Scientist: The binder covers a patch of strands and neighbouring loops on the CS domain of rat dynein axonemal assembly factor 4.

The target sequence is: VRVSEFSWQQTPAALFLSLPLRGVCVRDADVFCGESYLKVNFPPFLFEVFLYAPIDDGKSKAKIGNDTILFTLYKKEPVLWESLS

The starting 75-residue minibinder is: GEEEEEDEDEYEIIFFHGLSEEKVEEIVELLKKIFENVDVYLKKEEDYYSSYSGLKPYIKYRIFVDNKIYILIVV

In silico complex, binder last:
Amino acid sequence: VRVSEFSWQQTPAALFLSLPLRGVCVRDADVFCGESYLKVNFPPFLFEVFLYAPIDDGKSKAKIGNDTILFTLYKKEPVLWESLS
Amino acid sequence: GEEEEEDEDEYEIIFFHGLSEEKVEEIVELLKKIFENVDVYLKKEEDYYSSYSGLKPYIKYRIFVDNKIYILIVV
């Protein structure tokens, strides 16, 4: 099931994306972060987005706590995005 | 206010790209020397590295150590 319930905010330099894990165990949440692509496979749910502009996936990070995964994605070009994707 | 600091289990996910299998072995060996419980999972899969790359094969290692999850990408 693809999920669309998430939130995001930004500064010129970074994106902050919050995704509820919906009670799925941390160990069952499979994360992939590429330059313009983010996927969290946490069965039975799937979160997938093709990003508006490139990020530095080598500097980007995530934290999981309080049934939420919080992504900090650093933009390659520090400008405000018009949309997430 | 009424907000309190909460002690919760918190995981940090750390991404590494552009690694060799040799480097991954070095990292795993180092972690096992330092920590008692190191769980290592790997799988081959295809995914999008960038909006222009299309699907690319890679090996993804997921390494669980205490409250950290290392995601190491070998292409």
């Amino acid at each position: 099931v693809r999920v669309s319930e998430f939130s995001w905010q930004q500064t010129p330099a970074a994106l902050f994306l919050s995704l509820p894990l919906r009670g799925v165990c941390v160990r069952d949440a499979d994360v992939f972060c590429g330059e313009s692509y983010l996927k969290v496979n946490f069965p039975p749910f799937l979160f997938e987005v093709f990003l508006y502009a490139p990020i530095d996936d080598g500097k980007s990070k995530a934290k999981i706590g309080n049934d939420t995964i919080l992504f900090t994605l650093y933009k390659k070009e520090p400008v405000l995005w018009e949309s997430l994707s | 206010g009424e907000e309190e600091e909460e002690d919760e289990d918190e995981y940090e996910i750390i991404f590494f790209h552009g690694l060799s299998e040799e480097k991954v072995e070095e990292i795993v060996e180092l972690l096992k020397k330092i920590f008692e419980n190191v769980d290592v999972y790997l799988k081959k899969e295809e995914d999008y590295y960038s909006s222009y790359s299309g699907l690319k094969p890679y090996i993804k290692y997921r390494i669980f150590v205490d409250n950290k999850i290392y995601i190491l990408i070998v292409v």

How do they meet?

Colleague: The binder's first strand pairs with the backbone at target A62 and I64, while its other strands and a loop cover the surface around target R27, D30, F32 and Y37. All structures and effects on binding here are computed, not measured.

Scientist: Relative to the start, would H17N, S50Y and I73V be expected to raise or lower binding?

Colleague: Raise it slightly, most likely, so this mutant becomes the working design. In the first strand, N17 keeps histidine's hydrogen bonds to target D57 and the C33 backbone. V73, in the fourth, still meets target F32. In the loop, serine only grazes the target, whereas Y50 rests against target Y37 and F50. That aromatic contact may explain the gain, though it isn't isolated.

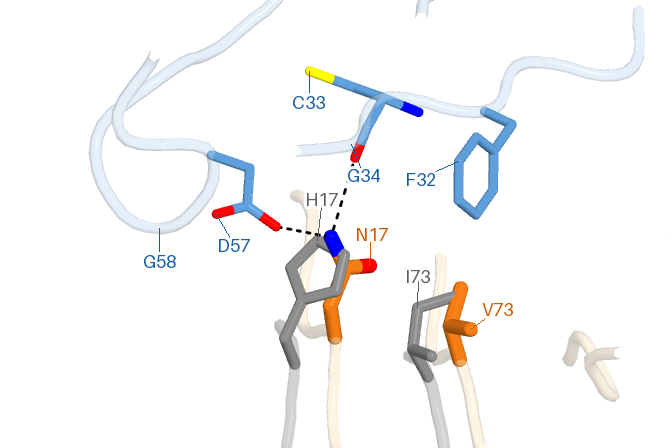
H17N and I73V near target F32, C33 and D57, with old side chains gray, new ones orange and target residues blue. Throughout, dashed lines are the polar contacts of just the one model drawn; a bond that most other predictions lack is treated as absent in the text.

Scientist: Do F35Y, R62T and I71V reduce binding?

Colleague: No, predicted binding holds, and the working design stays. In the third strand, T62 loses arginine's hydrogen bonds to the backbone of target R27 and A29, but binder K43 picks up the R27 backbone, perhaps compensating. The shorter V71, in the fourth strand, scarcely reaches target V31. Loop position 35 makes no lasting contact.

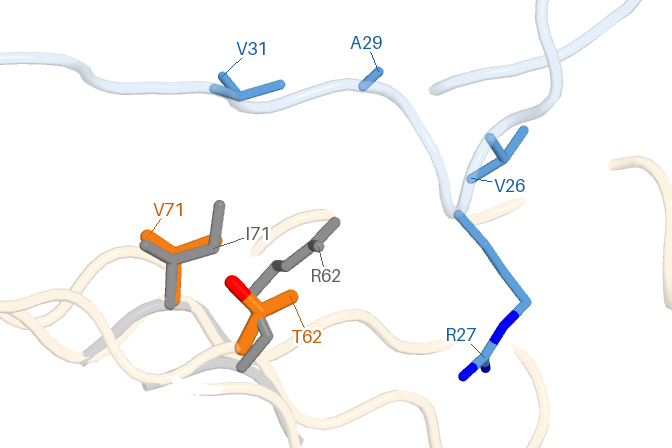
R62T and I71V near target R27, A29 and V31.

Scientist: What happens when the binder carries V28I, D39P and L55P?

Colleague: Binding probably deteriorates, with no reliable placement on the target. Helix position 28 and loop position 55 have no stable contacts to lose, but D39, in the second strand, has a salt bridge to target R27. Proline removes that charge, and either proline could distort the backbone.

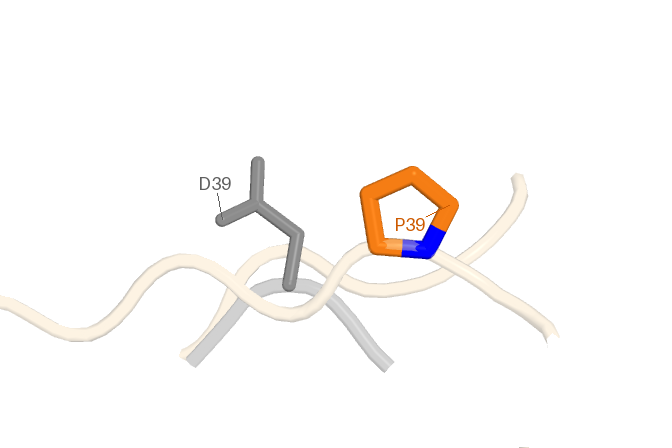
D39P, with the old binder laid onto the new pose.

Scientist: Should V28I, K32R and D39P go into affinity maturation?

Colleague: No; they seem to undermine predicted binding slightly. Target R27 loses its salt bridge and its contacts with binder R62 and F64, while both helix mutations stay off the interface. The milder decline suggests that L55P contributes to the previous mutant's trouble.

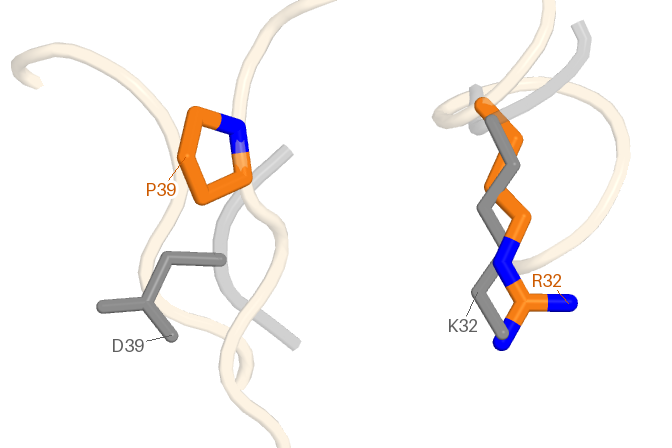
D39P and K32R, with the old binder superimposed on the new pose.

Scientist: Hypothetically, would E10V, F15E and Y49M make binding worse or better?

Colleague: Far worse, by prediction, with no convincing complex. E10 is peripheral, and loop residue Y49 lies against target F32 and Y37. F15, in the first strand, nestles among target V31, C33, K61 and A62. Putting a charge in that largely nonpolar site is my main suspect.

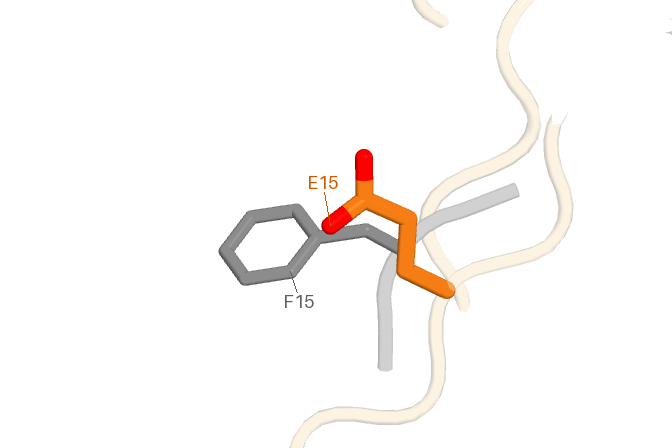
F15E, with the old binder overlaid on the new pose.

Scientist: Would D39Q, Y49V and I71V be expected to raise or lower binding?

Colleague: Raise it, most likely, and all three carry forward. V49 keeps tyrosine's contacts with target F32 and Y37. Q39 gives up the salt bridge, and V71 draws back from target V31, but binder I13 now reaches that valine. Binder Y50 trades target F50 for F32. The smaller side chains may let the surfaces settle together differently.

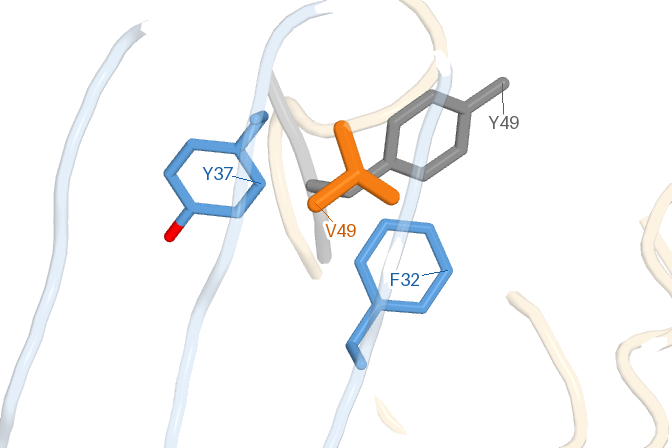
Y49V beside target F32 and Y37.

Scientist: Do G1N, L31I and K60A reduce binding?

Colleague: Yes, they are predicted to. Terminal position 1 and helix position 31 lie off the interface. In the third strand, A60 loses lysine's salt bridge to target D30, and binder R62 also lets go of the target backbone. Together, those losses plausibly explain the decline.

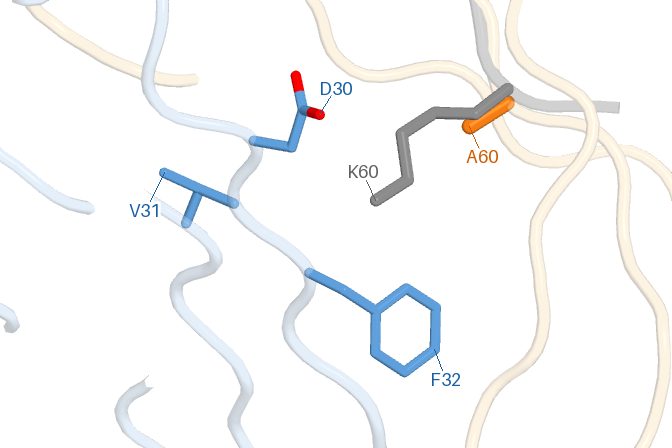
K60A near target D30, V31 and F32.

Scientist: What happens with G1L, N17H and K60N?

Colleague: Binding probably deteriorates sharply, and the binder's placement becomes uncertain. N60 cannot form the salt bridge to target D30. Yet histidine at 17 makes the same hydrogen bonds in the starting design, and G1 has no lasting contact, so the size of the drop is unexplained.

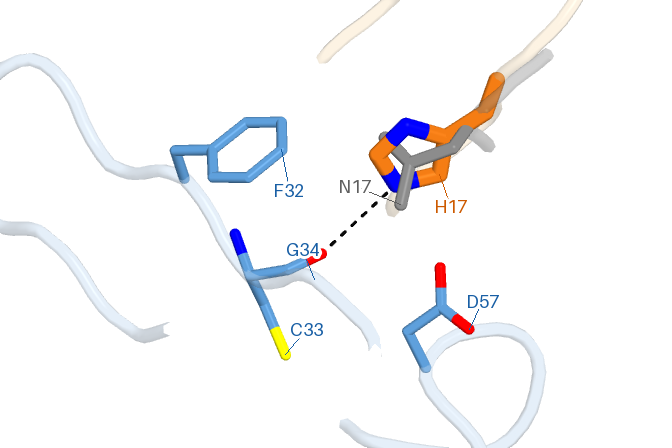
N17H near target C33 and D57.

Scientist: Should D9G, I14G and K60A go into affinity maturation?

Colleague: No; they seem to undermine modelled binding severely, leaving no dependable complex. Loop residue D9 only brushes target I64 and G65, and I14 has no steady partner. Beyond losing the charge that pairs with target D30, this mutant may suffer because glycine loosens the first strand.

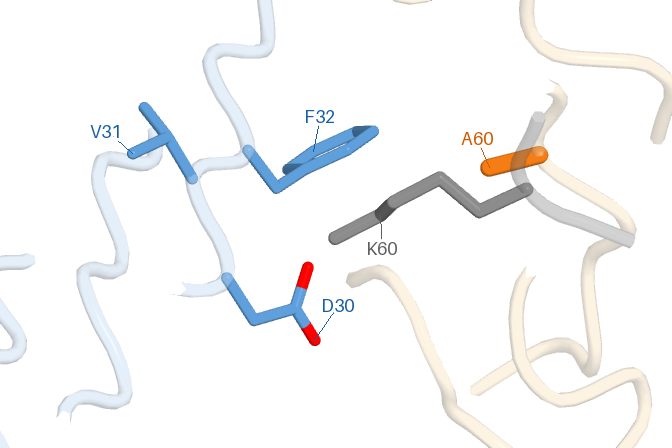
K60A beside target D30, V31 and F32.

Scientist: Would I14S, E45T and V75Q make binding worse or better?

Colleague: Better, in the prediction, making this the working design. Unlike isoleucine, S14 hydrogen-bonds to target K61. In the second strand, T45 removes a negative charge close to target D30, while terminal position 75 stays out of contact. The new bond, the relieved repulsion or both could be responsible.

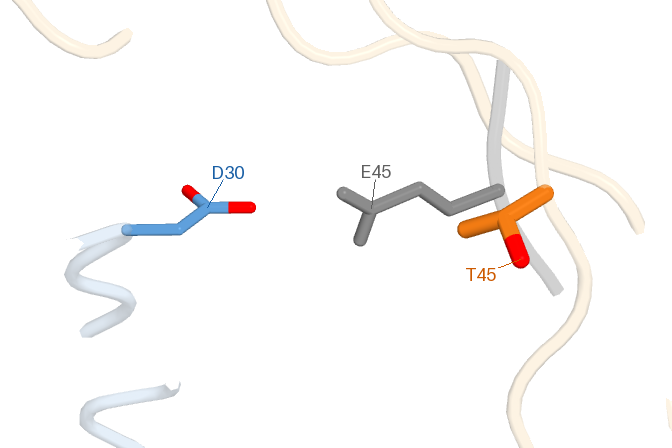
E45T near target D30.

Scientist: Would F15Q, V49M and R62Y be expected to raise or lower binding?

Colleague: Lower it greatly, most likely; no trustworthy arrangement emerges. These mutations replace the ring against target V31 and C33, the valine against target F32 and Y37, and the arginine holding the target backbone. A polar residue at 15 again looks unsuitable, though V49M and R62Y may share the blame.

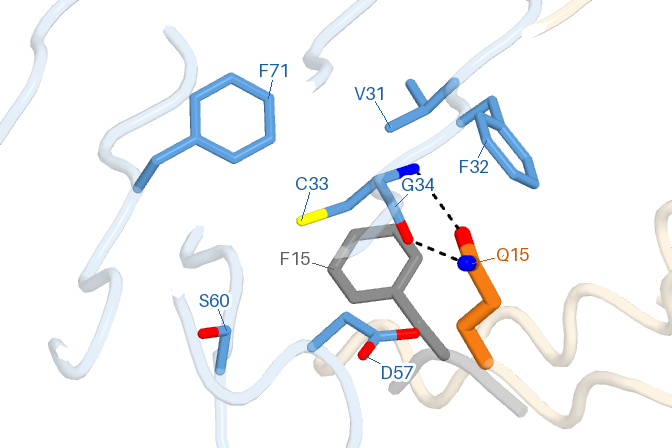
F15Q with target V31, C33, S60 and F71.

Scientist: Do D7N, Q39D and V71L reduce binding?

Colleague: Yes, predicted binding falls steeply, without a credible complex. Loop residue D7 and V71 only skim the target, while Q39 hydrogen-bonds to target R27 in the working design. Aspartate at 39 is tolerated earlier, so leucine's shape might be the problem, but the contacts don't settle it.

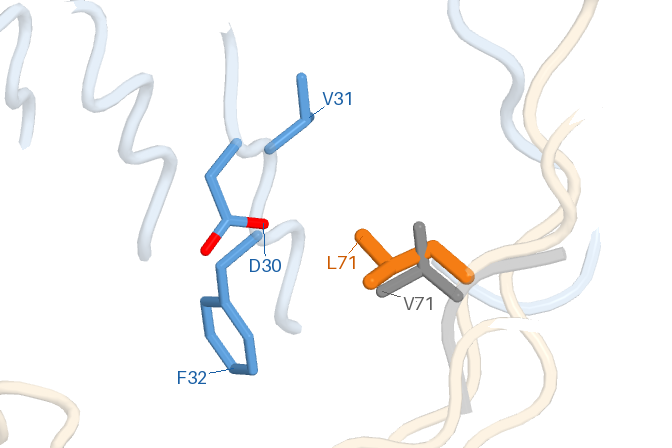
V71L near target D30, V31 and F32.

Scientist: What happens with T45E, V49Y and L55E?

Colleague: Binding probably deteriorates. Y49 keeps target Y37 but loses F32, and binder I13 slips off target V31. Neither glutamate makes a stable contact. The bulkier loop residue may disturb the fit, although the added negative charge could matter too.

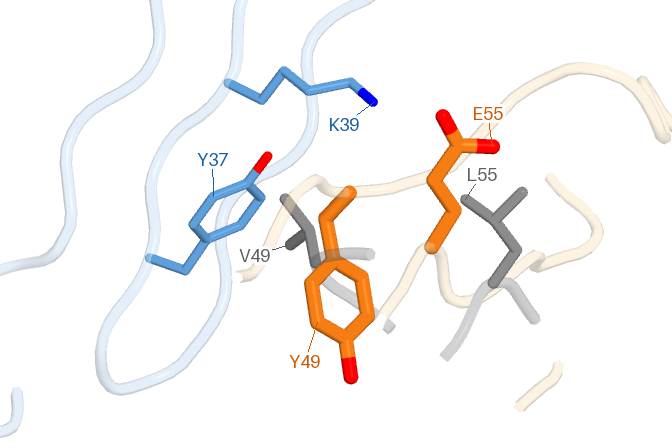
V49Y and L55E near target Y37 and K39, with the old binder laid onto the new pose.

Scientist: Should E12F, I13R and N17W go into affinity maturation?

Colleague: No; they are expected to undermine binding badly, and the binder has no clear placement. All sit in the first strand. E12 hardly touches the target, but I13 fits against target V31, A62 and I64, an unwelcoming site for a charge. Tryptophan may also be too large where N17 bonds to target C33 and D57.

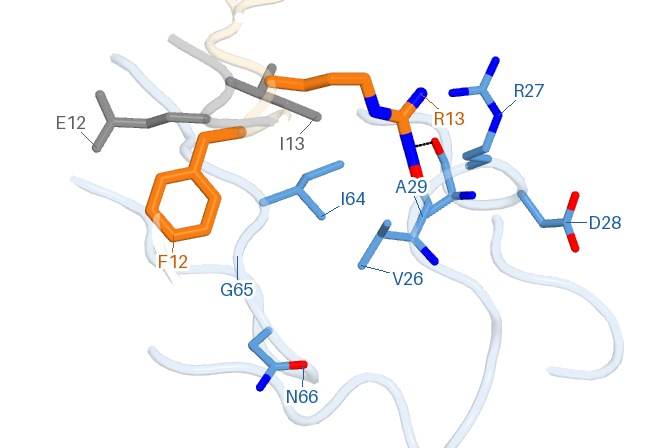
I13R and E12F near target V26, R27 and I64, with the old binder overlaid on the new pose.

Scientist: Would K60A, R62T and V71I make binding worse or better?

Colleague: Neither, by prediction, so the working design stays. The contacts of K60, R62 and S14 disappear. However, binder K43 takes over the backbone of target R27 and A29, T45 bonds to target D30, and I71 replaces I13 against target V31. Apparently K60 and R62 are dispensable when neighbours fill in.

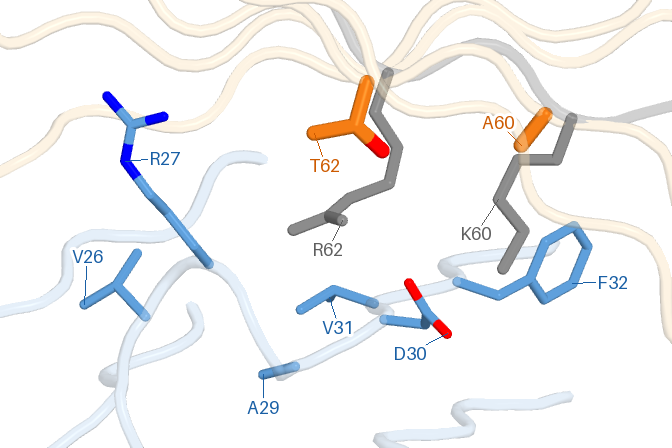
R62T and K60A near target R27, A29 and D30.

Scientist: Would D9N, V40I and V49Y be expected to raise or lower binding?

Colleague: Lower it, most likely. Position 9 remains marginal, and position 40, in the second strand, stays out of contact. Y49 retains both target F32 and Y37, yet binder I13 again loses target V31. That hints at an indirect cost of tyrosine here.

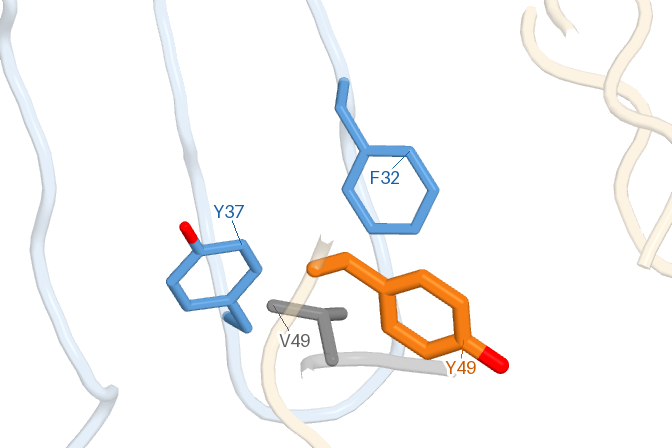
V49Y beside target F32 and Y37.

Scientist: Do S14N, N17R and V71P reduce binding?

Colleague: Yes, greatly in the prediction, with no well-defined complex. S14 and N17 make short-reach hydrogen bonds to target K61, C33 and D57 that longer side chains may not reproduce. V71 contributes little contact, but proline could disrupt the fourth strand.

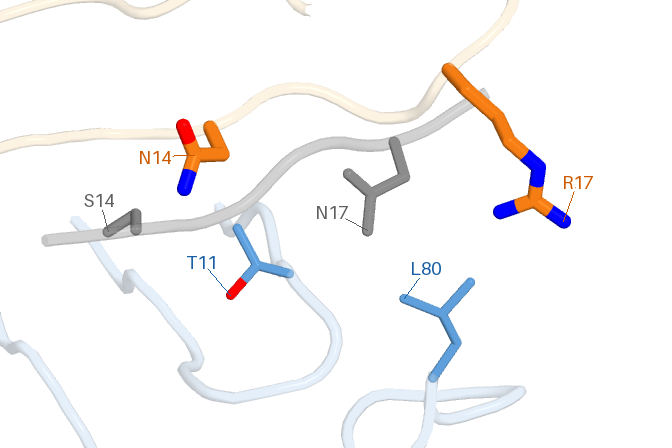
N17R and S14N near target T11 and L80, with the old binder superimposed on the new pose.

Scientist: What happens with V49Y, Y50R and R62K?

Colleague: Binding probably deteriorates a great deal. Y49 keeps valine's partners, while R50 leaves target F32 for Y37 and F50. K62 preserves the backbone bonds and pairs with target D30, which binder K60 releases. The altered loop may be costly, but these contacts don't fully explain so large a fall.

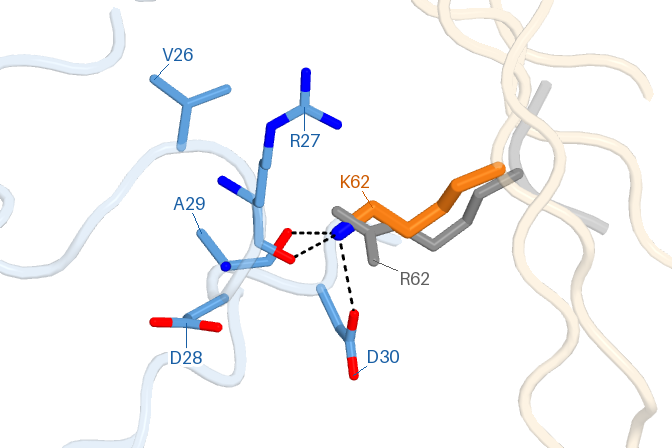
R62K near target R27, A29 and D30.

Scientist: Should D9I, K60R and R62Y go into affinity maturation?

Colleague: No; they seem to undermine predicted binding. R60 abandons target D30 and lies against target F32, close to the like charge of target K39. Y62 bonds to target D30 and the V31 backbone instead of R27 and A29, while position 9 remains peripheral. Keeping a positive charge may not suffice when it lands elsewhere.

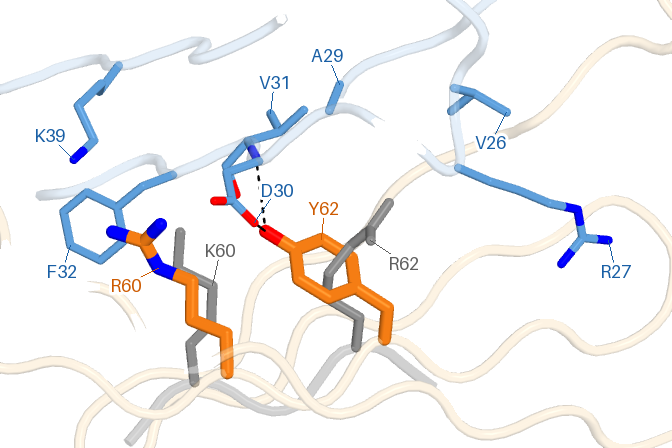
R62Y and K60R near target D30, V31, F32 and K39.

Scientist: Which design comes out best overall?

Colleague: The one carrying I14S, H17N, D39Q, E45T, Y49V, S50Y, I71V, I73V and V75Q. Its predicted binding is far better than the start's, with moderate confidence in the modelled interface.

Its sequence is: GEEEEEDEDEYEISFFNGLSEEKVEEIVELLKKIFENVQVYLKKTEDYVYSYSGLKPYIKYRIFVDNKIYVLVVQ

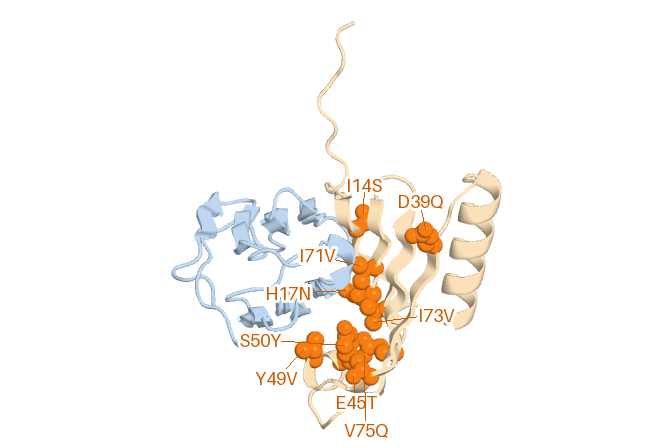
The final complex, with the target pale blue, the binder pale orange and side chains that differ from the start as orange spheres.

Scientist: So what does this target want from a binder?

Colleague: The predictions favor a first strand paired to the target backbone through Y11 and I13, with hydrophobic I13 and F15 covering target V31 and A62. Small polar residues suit 14 and 17, bonding to target K61, C33 and D57. Around target F32 and Y37, they favor compact V49 beside aromatic Y50, with V73 nearby. The target's R27 to D30 stretch suits hydrogen-bond donors and well-placed positive charges, supplied by binder Q39, Y41, K43, K60 and R62, with some room for exchange.

Because the mutations come in groups, these individual preferences are inferences. Still, the predictions argue against charged or polar replacements at 13 and 15, bulky residues at 17, tyrosine at 49, an acid near target D30, and proline or glycine in the strands.